# Side-chain changes in a minibinder against a DUF3145 protein

The starting design is a 94-residue helical minibinder that lays its first and third helices against a DUF3145 domain-containing protein from Actinomycetes.

Target: MVAMSPTARELSSGSSSFAVPGKLAVLACPPALCPHLEFTVSGVLSSPVSLTWTAQPGMPGFLFAGLEWRASPATAGRVASALRRLGHVTFETVEGPSPGCDAERYSYTPELGLHRAAIAANGDVVVGEAALRALLERGEARETLSRGLHRLLGTAWDDVLEPLRRGAHGAPVTWLRRTG

Starting design: SKKLEKEMKKLKKKYLKKMIKSLKAILKGDEKSLELLGISSDLSKEEKKEALKELKKIILDDFPDVLEDGKEEFKKYTPKEYEEVMKLLDKLKN

Every structure and binding outcome here is computed, not measured.

Binder residues Leu11, Lys12, Tyr15, Val66 and Phe74 gather around Phe39 on a target helix, and Tyr15 hydrogen-bonds to target His36. On one flank, binder Glu7 and Met8 meet the target loop at Pro48. On the other, helix 3 covers target Ala32, Leu33, Leu86 and His88.

## 1. K18A+L37Y

The binder bearing K18A+L37Y is predicted to stick about as well as the starting design. Ala18 keeps the lysine's contact with target Pro35, and Tyr37, on helix 2, rests against target Ala32 and Leu33 where leucine only grazed the surface. Helix 3 loses contacts with target Ala32 and Leu86, perhaps cancelling the gain. Neither mutation is kept.

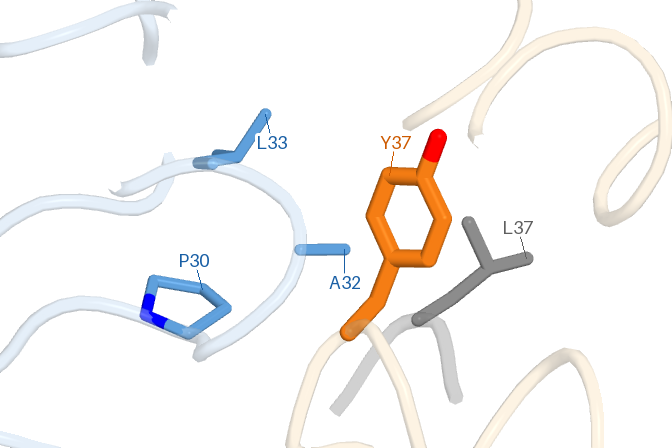
L37Y near target Pro30, Ala32 and Leu33, with the old binder overlaid on the new pose (old side chain gray, new orange, target blue). In every panel, a dashed line is a polar contact in that particular model; a bond that most other predictions lack is treated as absent in the text.

## 2. L11F+K12N

The L11F+K12N variant, set against the parent sequence, is a far stronger predicted binder. Leu11 reached only target Phe39, whereas Phe11 also meets Glu38, Ser42, Pro48 and Val49. Asn12 largely gives up the lysine's contact with target Phe39. The ring bridging helix and loop is the likelier cause, though the mutations come together. Both carry forward.

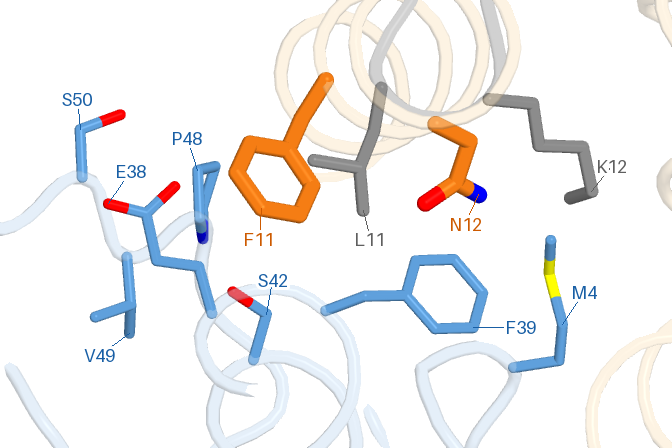
L11F+K12N with target Glu38, Phe39, Ser42, Pro48 and Val49.

## 3. L55T+D62S

L55T+D62S is modelled as affinity-enhancing. In helix 3, Thr55 withdraws from target Ala32, while Ser62 keeps the aspartate's contact with target Leu86. Binder Lys18 gains a salt bridge to target Glu38, and binder Ile58 and Ile59 reach target Pro30 and Ala32, respectively. Smaller side chains may let the binder settle. This becomes the parent sequence.

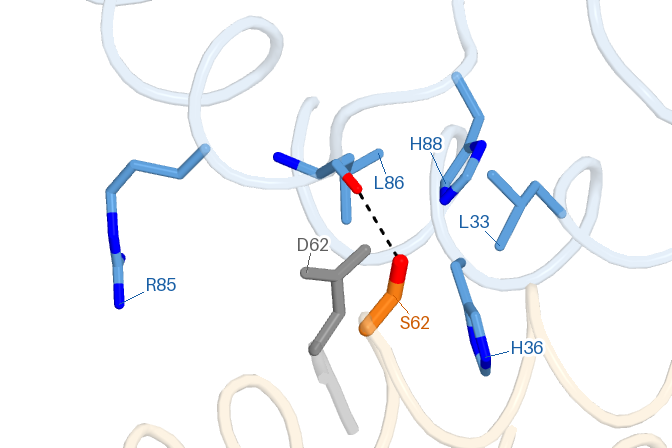
D62S among target Leu33, His36, Arg85, Leu86 and His88.

## 4. F11M+F63D

Introduced into the binder, F11M+F63D lowers the predicted affinity. Met11 loses the ring's contacts with target Phe39 and Ser42. Asp63 hydrogen-bonds to target His36, where Phe63 had leaned, while binder Tyr15 loses its own bond to that histidine. Either mutation could be responsible, and both are dropped.

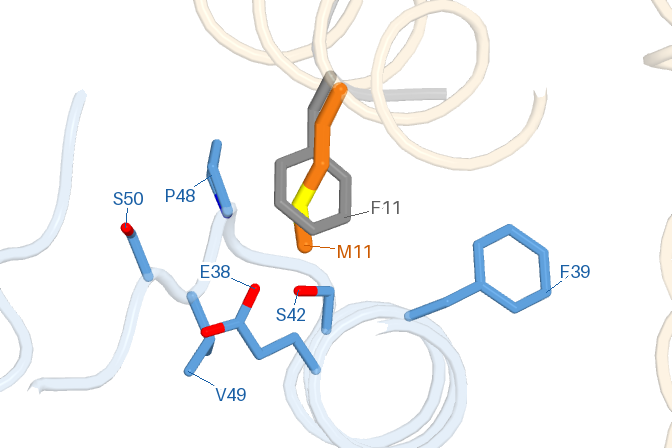
F11M with target Glu38, Phe39, Ser42, Pro48 and Val49.

## 5. E7Q+F74Y

The binder bearing E7Q+F74Y is expected to stick far worse than the parent sequence, which stays. Glu7 skimmed target Pro48; Gln7 hydrogen-bonds to target Thr179. Tyr74 remains against target Phe39, and target His36 trades binder Met19 for Val66. These modest shifts do not explain so large a loss.

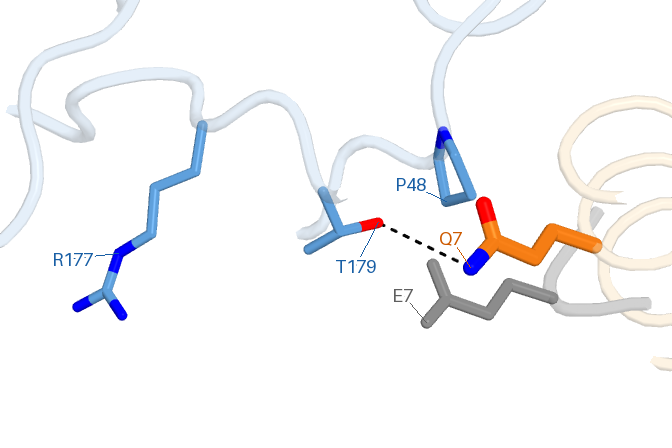
E7Q near target Pro48, Arg177 and Thr179.

## 6. E7Y+M8Y

Against the parent sequence, E7Y+M8Y is a far weaker predicted binder and is discarded. Tyr7 lies more fully on target Pro48. Tyr8 hydrogen-bonds to the backbone of target Ser46 and Ser47 but loses methionine's contact with Ser42. Target Glu38 parts from binder Phe11 and Lys18, suggesting that two bulky rings shift helix 1.

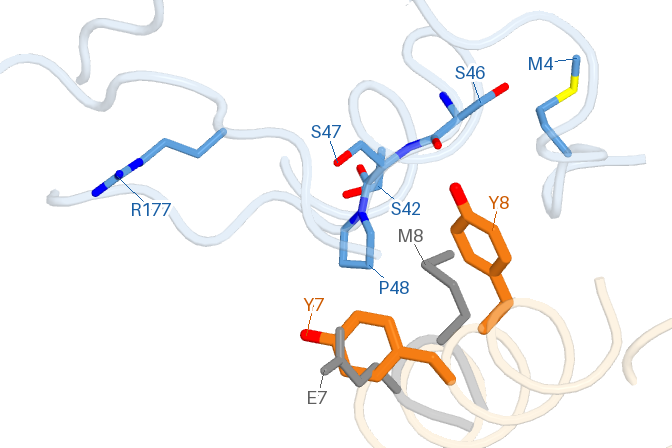
E7Y+M8Y beside target Ser42, Ser46, Ser47 and Pro48.

## 7. F11R+V66L

F11R+V66L is computed to be strongly affinity-reducing and is not kept. Arg11 retains only target Phe39, while Leu66 leaves that ring for target His36 and Leu86. Binder Met8 also loses target Ser42, Ser47 and Pro48. A flexible, charged side chain probably substitutes poorly for the aromatic bridge.

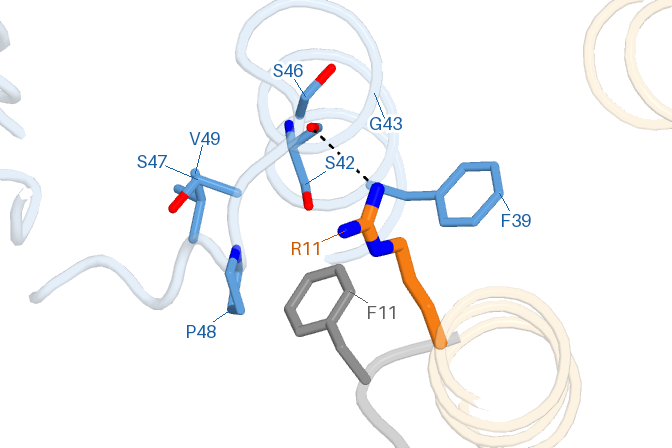
F11R with target Phe39, Ser42, Pro48 and Val49.

## 8. L4F+E7P

Introducing L4F+E7P compromises the predicted affinity, so the parent sequence stands. Leu4 brushed the target's Pro48 loop, whereas Phe4 lies against target Thr179. Pro7 grazes target Pro48 as glutamate did, but lacks a backbone amide hydrogen and may unsettle helix 1.

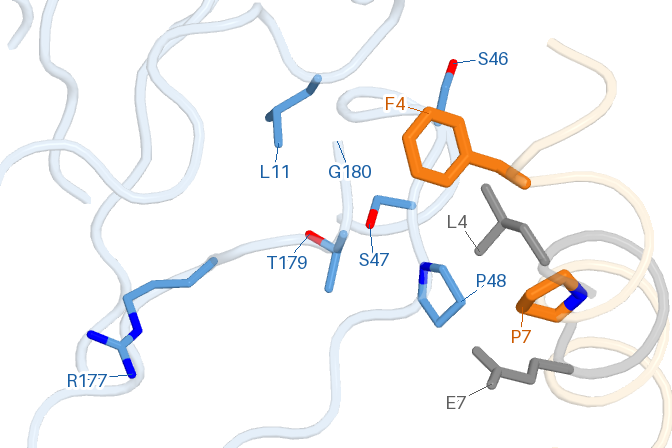
L4F+E7P near target Ser46, Ser47, Pro48 and Thr179.

## 9. K14N+F63S

The binder bearing K14N+F63S is predicted to stick better than the parent sequence, and replaces it. Position 14 makes no lasting target contact either way. Ser63 swaps ring packing for a hydrogen bond to target His36, which binder Val66 now also touches, although binder Ile59 loses target Ala32. Unlike in step 4, binder Tyr15 keeps its hydrogen bond, so a small hydroxyl may fit here without competing.

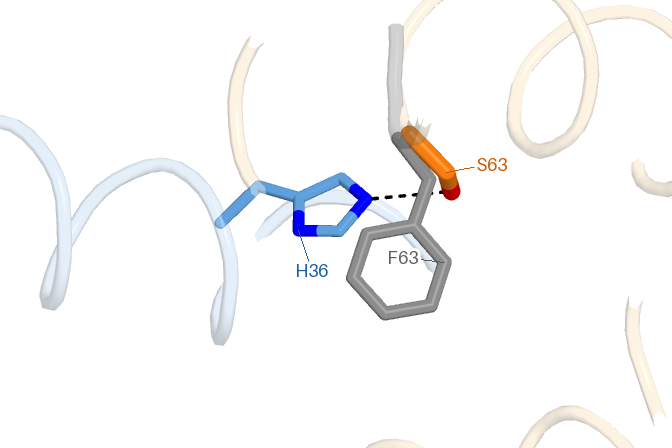
F63S beside target His36.

## 10. Y15V+S62D

The Y15V+S62D variant is a roughly equivalent predicted binder and is not adopted. Val15 keeps target Pro35 and Phe39 but loses tyrosine's packing and hydrogen bond with His36. Asp62 sits more firmly than serine on target Leu33 and Leu86. New contacts from binder Met19, Ser22 and Ile59 may help compensate for the missing ring.

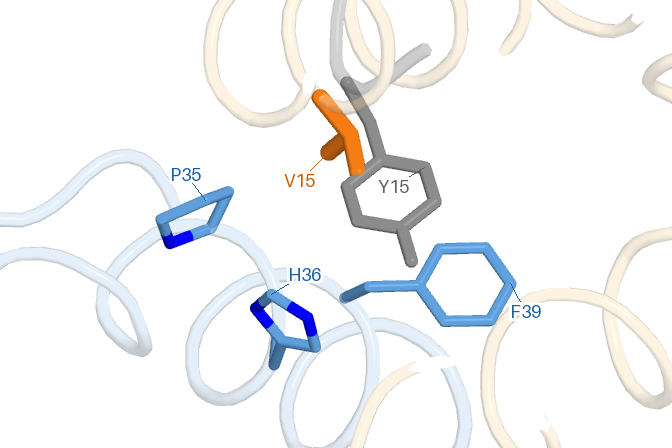
Y15V with target Pro35, His36 and Phe39.

## 11. G38K+D61Q

G38K+D61Q is modelled as affinity-neutral, leaving the parent sequence unchanged. Lys38, in a binder loop, rests on target Pro31, which glycine scarcely reached. Gln61 preserves the aspartate's hydrogen bond to target His88, so that bond appears not to need a charge.

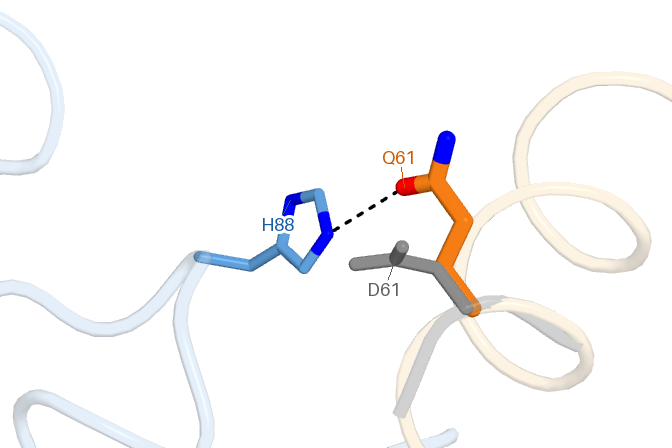
D61Q beside target His88.

## 12. N12W+S63N

Introduced together, N12W+S63N gives a lower predicted affinity and is set aside. Trp12 lies against target Phe39, which asparagine only brushed, and Asn63 still hydrogen-bonds to target His36. The contacts show no clear defect, though the larger amide may fit less comfortably than serine.

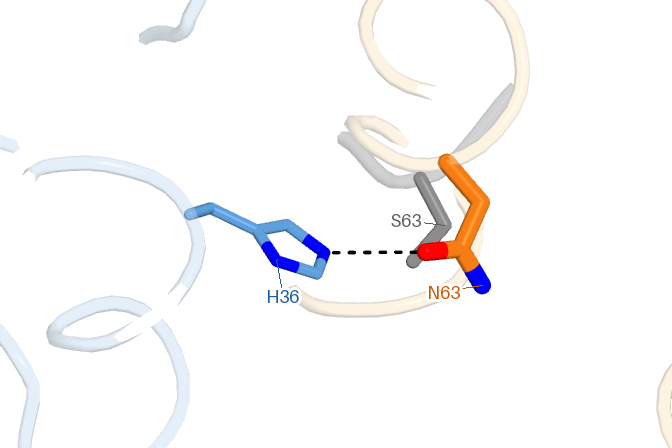
S63N beside target His36.

## 13. E7G+I59K

The binder bearing E7G+I59K is expected to stick worse than the parent sequence and is dropped. Gly7 loses the faint contact with target Pro48. Ile59 skimmed target Ala32 and His36; Lys59 instead makes a backbone hydrogen bond with target His88. The binder also sits differently, making the loss hard to assign.

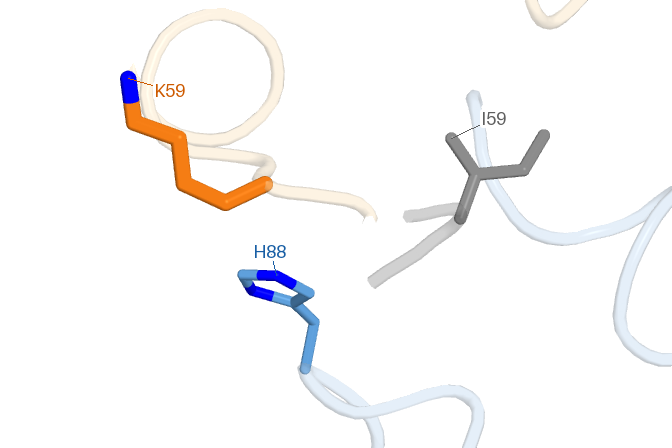
I59K near target His88, with the old binder overlaid on the new pose.

## 14. L37I+D65E

Set against the parent sequence, L37I+D65E is a comparable predicted binder and is not retained. Ile37, like leucine, stays marginal. The longer Glu65 forms a salt bridge with target Arg85, which aspartate hardly reached. The cost of shedding water may offset that attraction.

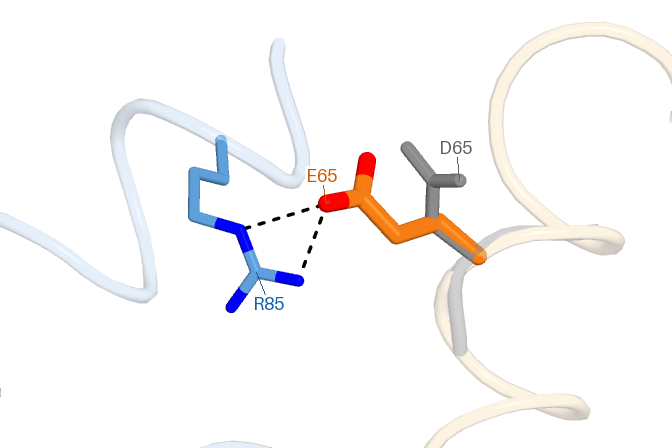
D65E beside target Arg85.

## 15. N12W+D61L

N12W+D61L is computed to be affinity-neutral and is not kept. Trp12 again covers target Phe39, Leu61 forfeits the hydrogen bond to target His88, and binder Asp69 loses its salt bridge to target Arg85. Gains and losses may balance. Tryptophan's apparent tolerance here points tentatively to S63N as the liability in step 12.

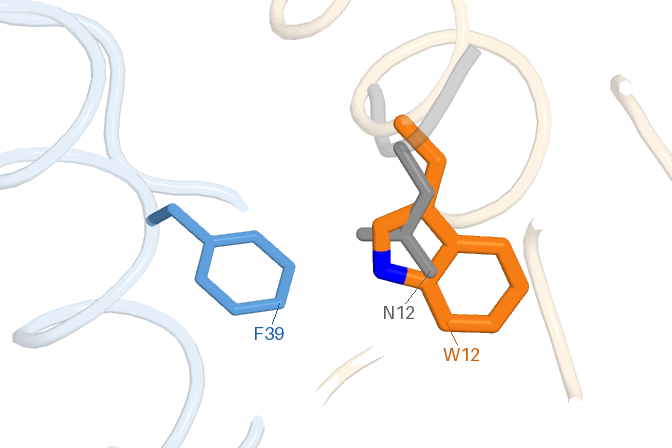
N12W beside target Phe39.

## What this target wants from a binder

The best design comes from step 9. It carries L11F+K12N+K14N+L55T+D62S+F63S and is predicted to bind far better than the start, with a confidently modelled interface.

Final design: SKKLEKEMKKFNKNYLKKMIKSLKAILKGDEKSLELLGISSDLSKEEKKEALKETKKIILDSSPDVLEDGKEEFKKYTPKEYEEVMKLLDKLKN

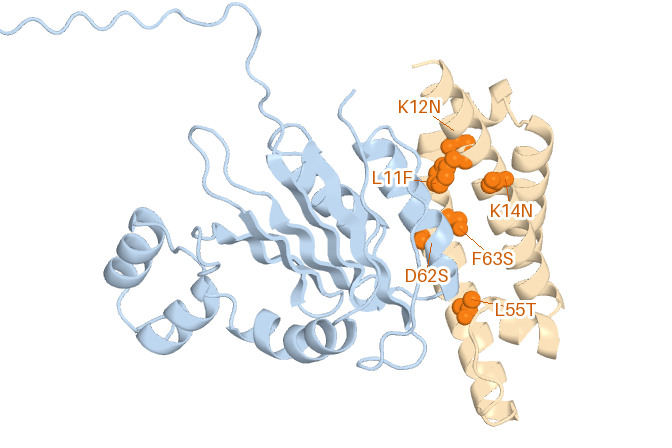
The final complex, with the target pale blue, the binder pale orange and side chains that differ from the start as orange spheres.

The predictions favor phenylalanine at binder position 11, spanning target Phe39 and the Pro48 loop, with hydrophobic support from binder Met8, Val66 and Phe74. At target His36 they favor a small hydrogen-bonding serine at binder position 63, alongside Tyr15, although valine at 15 is tolerated together with S62D. Binder Ile58 supplies nonpolar contact on the flank, where the small Thr55 and Ser62 are favored as a pair. Polar contacts with target Arg85 and His88 appear more negotiable.

Since every mutation comes paired, the cautions are inferences. The predictions discourage methionine or arginine at binder position 11, aspartate or asparagine at 63, and bulky rings or helix breakers early in helix 1. Every variant replacing binder Glu7 fares worse, so they favor keeping it despite its slight contact.